# Minibinder substitutions against a deazaflavin-dependent oxidoreductase

The target was a nitroreductase family deazaflavin-dependent oxidoreductase from Crenarchaeota archaeon 13_1_40CM_3_53_5.

Target sequence: MHSQHEGDEGLNTQRFLSASHTFWYRASGGRILTKMHGADVLLLTTTGRKTGKKRTTPLIYVQDGDNLAIVASNGGRDRDPTWWTNLQHNPRAQVQVKRERKTMTAEKAGPEDNVRLWSMLTKAYPAYDDYQKKTKRTIPIVILRPGSE

Starting binder sequence: PLSEAELVERLAYLAKSAANGGGGREEFQRLFREHRRSLVREYRRYQDDDDDDDDDAARALLSFFPNYFYYNLN

Structure prediction before any mutation:
């Protein structure tokens, strides 16, 4: 895809890699590709706001007690990633961590949790600090809580 | 012959081994070629939103492992 279509050839390549990552993670039953670049990875499945269709994305996470924390960095772009927009309309998500699949509920981290969790997330994946430098948007941290049953 | 679940698990093992420099690339490629149609069908069955043709699906499946160290998560 060249100048006439859009300037994000790298985004198309990353979409194919992300889709392939999702397939192999899921098809192996969570046995491979559960770590990338030294960081732990989960699969997040959200419900599309307009279509109602499921959308699955591999994301780096950190464990925080019974909760998981993920970053809506969108690679440092000025717009939220689609999965975060979807969660704002329907906070229920299917989450796969390795071999386990469970329903979790998403919420935005508050200020005190944000400071603590950002430190944990950047320790796991230092590139997040660089991503925050690329945008004026305060990158949200999203807490995934175990389902209420 | 391997069941579908056993095939995916075997391919996943070989892919991880090859990505870490532990060998298995030739066997992965052979098994992938042998089972290409079923793997592509399964990939497409569960794709979000999609119209990718079989060649796009195969490319997506194959491209991950050679690009493992250059792949960026968000």
């Amino acid at each position: 895809m060249h100048s006439q279509h859009e300037g994000d050839e790298g985004l198309n390549t990353q979409r194919f890699l992300s889709a392939s990552h999702t397939f192999w993670y899921r098809a192996s039953g969570g046995r491979i590709l559960t770590k990338m670049h030294g960081a732990d990875v989960l699969l997040l499945t959200t419900t599309g706001r307009k279509t109602g269709k499921k959308r699955t994305t591999p994301l780096i996470y950190v464990q925080d007690g019974d909760n998981l924390a993920i970053v809506a960095s969108n690679g440092g772009r000025d717009r939220d990633p689609t999965w975060w927009t979807n969660l704002q309309h329907n906070p229920r998500a299917q989450v796969q961590v390795k071999r386990e699949r469970k329903t979790m509920t998403a919420e935005k981290a508050g200020p005190e949790d944000n400071v603590r969790l950002w430190s944990m997330l950047t320790k796991a994946y230092p590139a997040y600090d660089d991503y925050q430098k690329k945008t004026k948007r305060t990158i949200p941290i999203v807490i995934l809580r175990p389902g209420s049953e | 012959p391997l069941s579908e679940a056993e095939l995916v698990e075997r391919l996943a093992y070989l892919a991880k081994s090859a990505a870490n420099g532990g060998g298995g690339r030739e066997e992965f490629q052979r098994l992938f070629r042998e089972h290409r149609r079923s793997l592509v069908r399964e990939y497409r069955r569960y794709q979000d939103d999609d119209d990718d043709d079989d060649d796009d699906a195969a490319r997506a499946l194959l491209s991950f492992f050679p690009n493992y160290f250059y792949y960026n998560l968000n």

All structures were modeled, and the effects on binding are computed estimates untested by experiment.

## 1. Q47S, A60I and Y68W

In binder helix 3, A60 touched target F16 and hydrogen-bonded through its backbone to S20, while Y68 met target L33 and M36. Loop residue Q47 had no lasting contact. Together, the substitutions strengthened predicted binding, and this design became the current lead.

I60 added packing against target S20, and W68 lay against target M36 and H37. The larger side chains may have covered the surface better, though their effects were not separated.

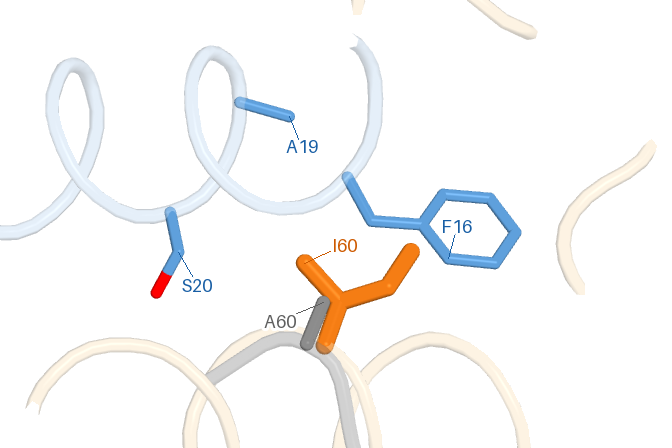
A60I is shown with the old side chain in gray, the new in orange, and target F16, A19 and S20 in blue. In every panel, a dashed line is a polar contact in that particular model; the text goes by what most predictions agree on, which may be fewer bonds.

## 2. E9Y and L61V

Binder E9, in helix 1, formed a salt bridge with target R31. L61, in helix 3, touched target F23 and hydrogen-bonded through its backbone to S20 and W24. The variant had far lower predicted affinity than the current lead.

It could not be placed reliably on the target. Losing the charge pair or shortening the hydrophobic side chain could have been responsible.

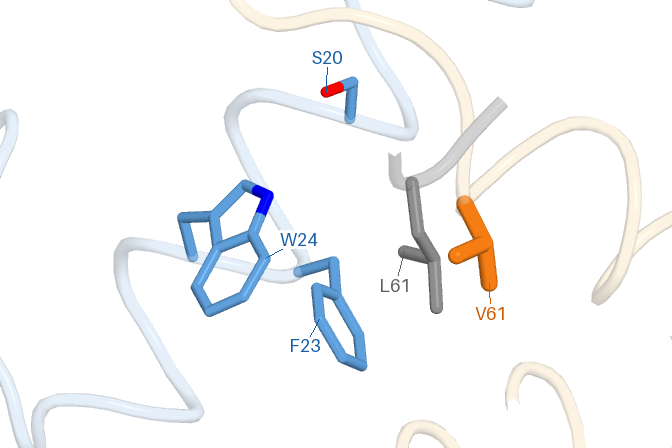
L61V is shown beside target S20, F23 and W24.

## 3. F64I and Y70I

In binder helix 3, F64 contacted target L17, S20, H21, L33 and M36, and the Y70 backbone hydrogen-bonded to target Q14. With both substitutions included, the binder was expected to outbind the current lead, which it replaced.

The binder shifted, with I64 retaining target S20, H21 and L33 and I70 making no stable contact. Binder S63 gained a hydrogen bond to the target F16 backbone. A more compact side chain at 64 may have seated the helix better.

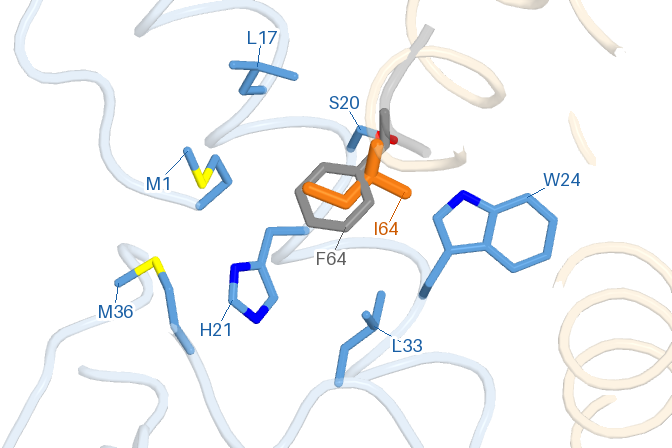
F64I is shown among target L17, S20, H21, W24, L33 and M36.

## 4. A5L and F65I

Binder A5, in helix 1, touched target S28, and F65, in helix 3, rested against target W24. The call for this pair was that predicted binding went down.

L5 additionally reached target R31, but I65 lost W24, and the hydrogen bond from binder S63 disappeared. Losing the contact between aromatic rings probably outweighed the packing gained elsewhere.

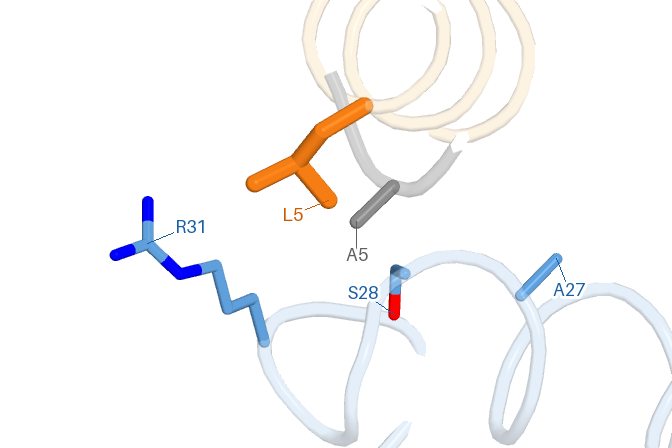
A5L is shown near target A27, S28 and R31.

## 5. E4D, I60R and L61A

Binder E4, in helix 1, only grazed target A27, whereas I60 and L61 sat against target F16 and F23, respectively. The computed verdict was far worse than the current lead.

No dependable binding arrangement emerged. Placing a charge beside one aromatic ring while trimming the partner of another plausibly undermined the hydrophobic face of helix 3.

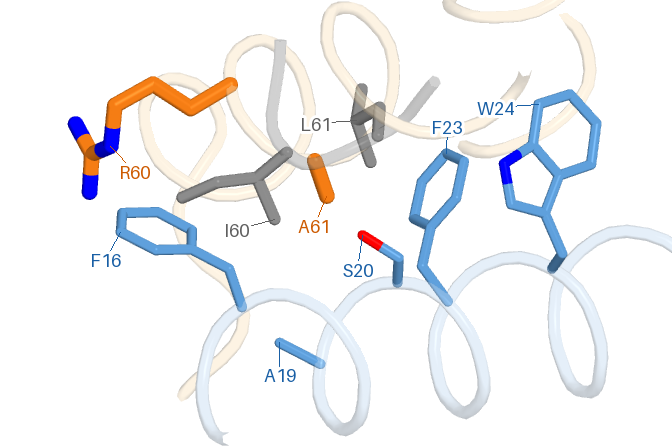
L61A and I60R are shown with target F16, A19, S20, F23 and W24.

## 6. E42D and L61M

Binder E42, in helix 2, and L61 both leaned on target F23. These substitutions greatly weakened predicted binding.

The modeled complex was too uncertain to assign contacts. Aspartate offers less carbon surface than glutamate, and methionine is more flexible than leucine, so either might have loosened the fit around F23.

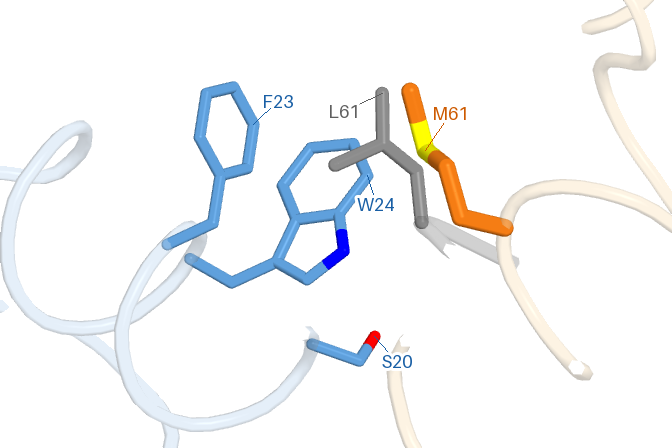
L61M is overlaid on the earlier design's pose beside target S20, F23 and W24.

## 7. V8E and R59K

Binder V8, in helix 1, nestled against target W24, A27 and S28; R59, in helix 3, had no consistent partner. The pair was modeled as a strongly affinity-reducing change.

The binder's placement became uncertain. The likelier cause was glutamate at 8, because burying a charge against a largely nonpolar patch is costly.

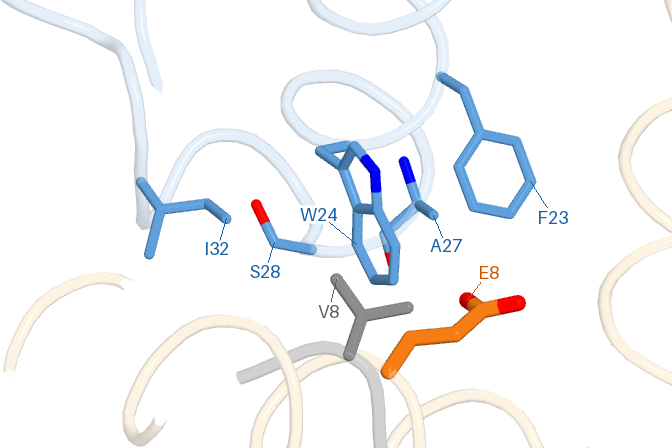
V8E is shown with target F23, W24, A27, S28 and I32.

## 8. Y43D and D48E

Binder Y43, in helix 2, contacted target F23, and loop residue D48 brushed target K54 and R55. Carrying both substitutions, the binder was expected to fall far short of the current lead.

No trustworthy pose resulted. Exchanging an aromatic ring for a carboxylate beside F23 seemed more disruptive than lengthening an acidic loop residue.

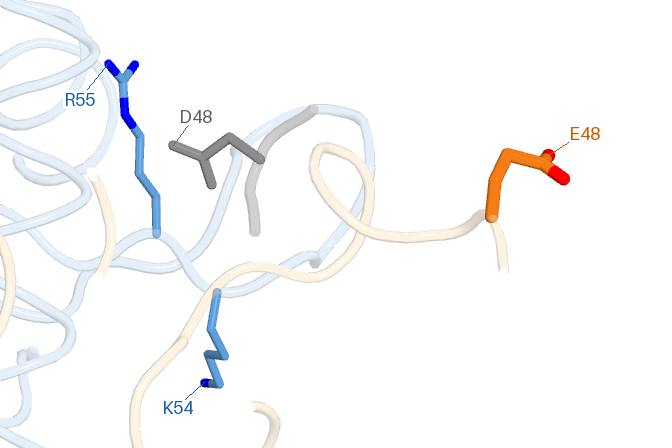
D48E is overlaid on the earlier design's pose near target K54 and R55.

## 9. L39A and L62I

Binder L39, in helix 2, pressed against target F23, while L62, in helix 3, scarcely reached target S20. Here the prediction was that binding went sharply down.

The interface could not be modeled with confidence. Alanine may have left a gap beside F23, and either substitution could have disturbed packing between the binder's own helices.

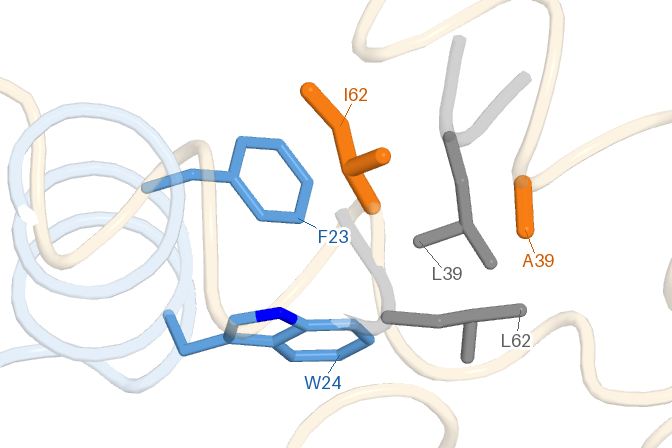
L62I and L39A are overlaid on the earlier design's pose with target F23 and W24.

## 10. E4A, L61F and F65L

Binder E4 lightly touched target A27, while L61 and F65 met target F23 and W24, respectively. The predicted call for this design was much worse.

There was no reliable pose to inspect. Swapping the leucine and phenylalanine preserved overall hydrophobicity, which suggested that shape mattered at these positions, although E4A could also have contributed.

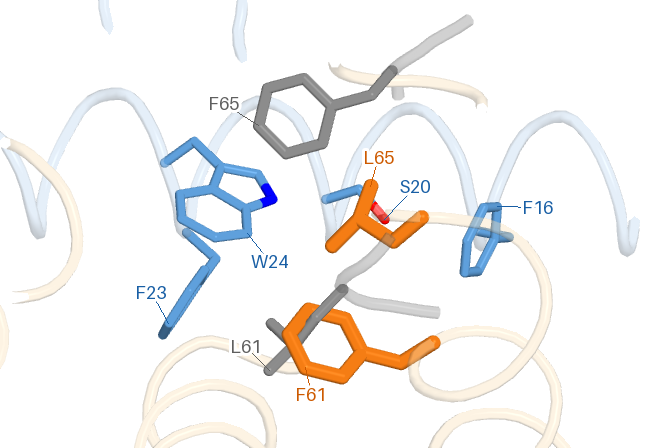
L61F and F65L are shown beside target F16, S20, F23 and W24.

## 11. A5Y and I64Y

Binder A5 contacted target S28, and I64 lay among target S20, H21 and L33. Introducing the two tyrosines severely weakened predicted binding.

Y5 spread across target A27, S28, G29 and R31, and Y64 kept the isoleucine's partners. The contacts did not explain the loss; crowding or burial of a hydroxyl group remained possible.

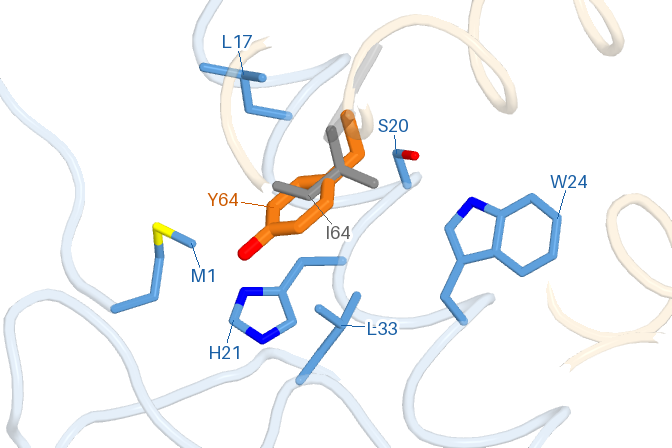
I64Y is shown among target L17, S20, H21, W24 and L33.

## 12. E9D, L61F and F65Y

Binder E9, L61 and F65 touched target R31, F23 and W24, respectively. For the modeled complex, this variant brought a large reduction in affinity.

Its orientation on the target was unresolved. The L61F substitution shared with design 10 suggested that a ring fitted poorly there, but neither design isolated it.

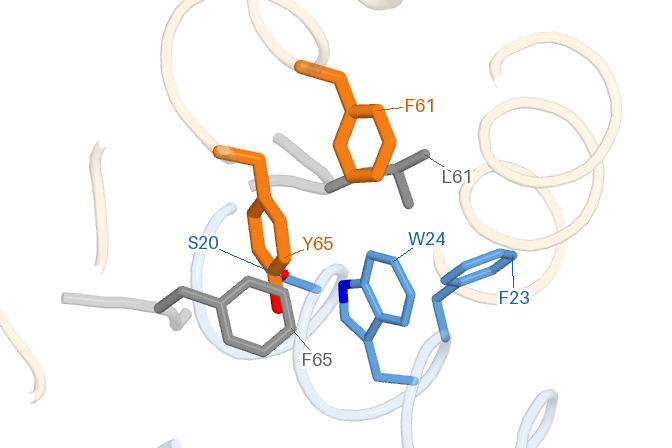
L61F and F65Y are overlaid on the earlier design's pose near target S20, F23 and W24.

## 13. V8I and E42L

Binder V8 met target W24, A27 and S28, and E42 lay against target F23. With these substitutions in place, the binder was predicted to outperform the current lead, and both were carried forward.

In a shifted pose, I8 touched target F23, A27 and S28, while L42 retained F23. Binder Y46 joined in, contacting target F23 and A27 and hydrogen-bonding through its backbone to R26. A more hydrophobic enclosure for F23 was a likely benefit.

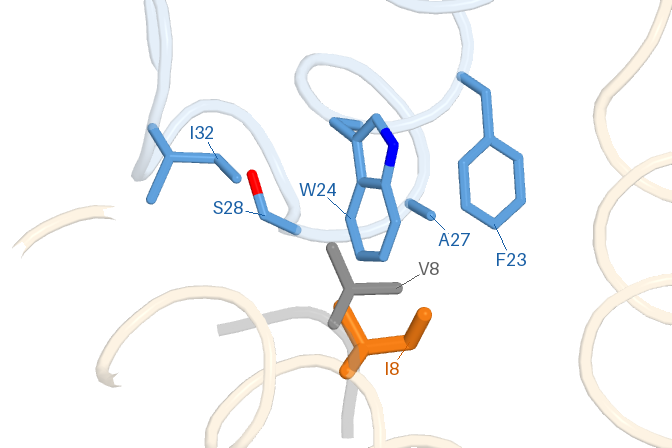
V8I is shown with target F23, W24, A27, S28 and I32.

## 14. I8E, L61P and F69G

Binder I8 contacted target F23, A27 and S28. In helix 3, L61 met target F23 and W24, and F69 touched target H37. The call was a steep drop in predicted binding.

No credible complex was obtained. Proline and glycine probably destabilized helix 3, while glutamate again put a charge at a nonpolar contact.

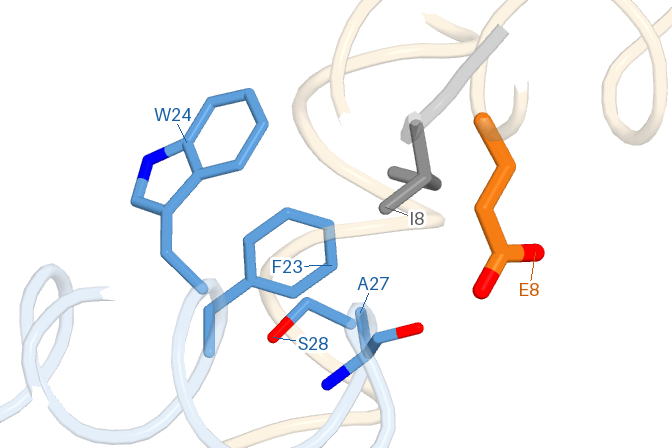
I8E is overlaid on the earlier design's pose beside target F23, W24, A27 and S28.

## 15. I64A, W68Y and N74Q

Binder I64 touched target S20, H21 and L33, and W68 also met L33. The binder's terminal N74 contacted target L59 and Y128, with hydrogen bonds to target I60, S73, N74, G75 and Y128. The computed verdict was worse than the current lead.

A64 kept only target S20, Y68 retained target L33, and Q74 had no persistent contact. Reduced packing at 64 or the lost terminal hydrogen bonds could have explained the decline.

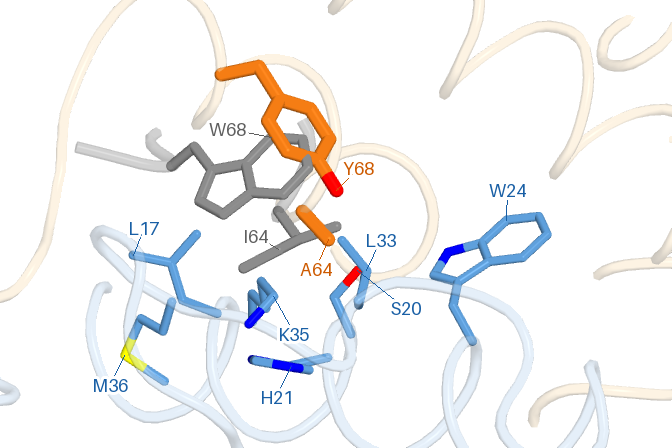
I64A and W68Y are shown with target L17, S20, H21, W24, L33, K35 and M36.

## 16. L61I and N67L

In binder helix 3, L61 rested on target F23 and W24, while N67 only skimmed target L17. The substitutions strengthened predicted binding, making this design the current lead.

I61 kept both aromatic partners, and L67 engaged target L17, H21 and L33. As the binder shifted, its P66 and I70 reached target L17, and its I64 side chain moved from target S20 and H21 to W24. Leucine probably suited the nonpolar patch better than asparagine, while isoleucine preserved the size and branched character of position 61.

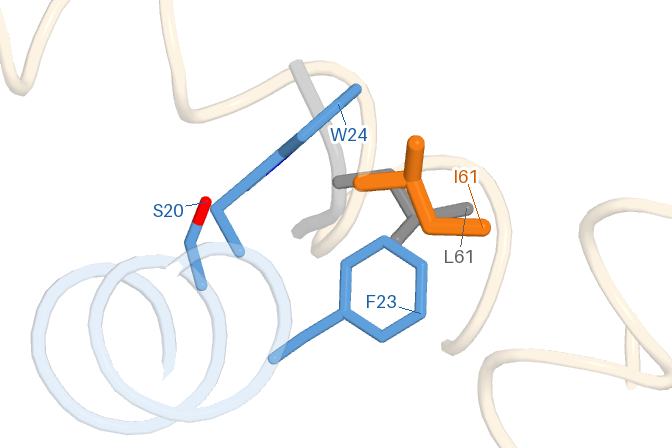
L61I is shown beside target S20, F23 and W24.

## 17. R59A and N74Q

Binder R59 now lay against target F16, whereas binder N74 no longer had a regular partner. The variant was predicted to be strongly affinity-reducing.

Neither new residue held a contact, and the pose moved. Binder D56 lost target F16 while I61 gained it, and the salt bridge to target R15 passed from binder D52 to D53. Arginine's long side chain may have helped cover F16, but an effect of N74Q could not be excluded.

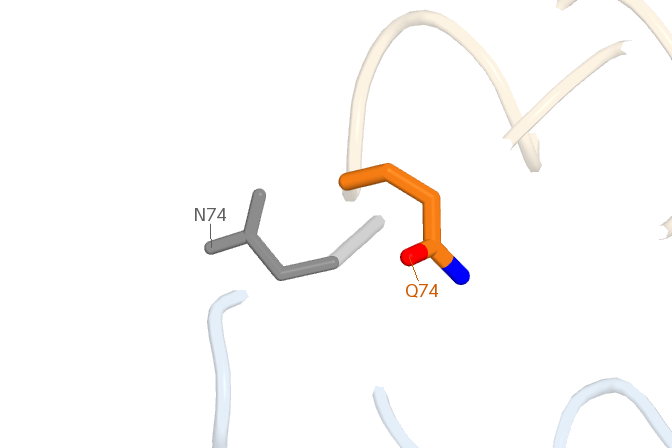
N74Q is shown with no target residue close enough to draw.

## The best design and what the target favored

Design 16 was the best overall, with far better predicted binding than the start. It carried V8I, E42L, Q47S, A60I, L61I, F64I, N67L, Y68W and Y70I.

Final binder sequence: PLSEAELIERLAYLAKSAANGGGGREEFQRLFREHRRSLVRLYRRYSDDDDDDDDDAARIILSIFPLWFIYNLN

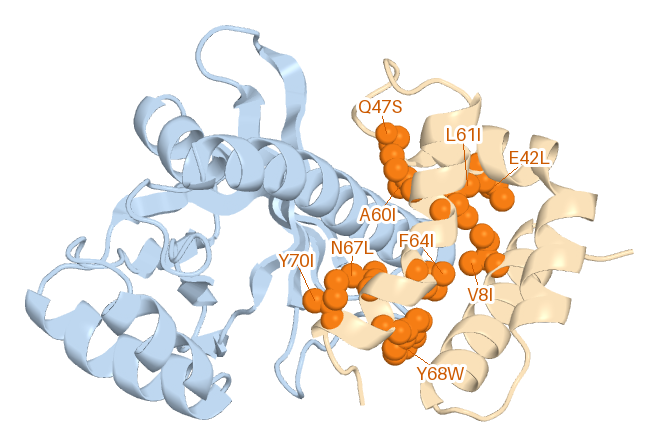
The final complex is shown with the target in pale blue, the binder in pale orange and the substituted side chains as orange spheres.

The predictions favored closely fitted hydrophobic coverage of the target helix bearing F16, L17, F23 and W24. Binder I8, L42, Y43, Y46 and I61 surrounded target F23, while binder I8, L11, A12, I61 and I64 covered target W24. Binder R59 and I60 lay against target F16, and binder L67, W68 and Y71 extended the interface over target L17, H21, L33 and M36. At the edge, the binder's acidic D48, D51 and D52 paired with target R26, K53 and R15, respectively.

Because substitutions always came in groups, preferences at single positions remained inferences. The models favored branched aliphatic side chains at binder positions 8, 42, 60, 64 and 67, leucine or isoleucine at 61, and retention of L39, Y43, R59 and F65. They argued against charges at 8, 43 or 60, bulky residues at 5, alanine or tyrosine at 64, glutamine at 74, and new helix breakers at 61 or 69.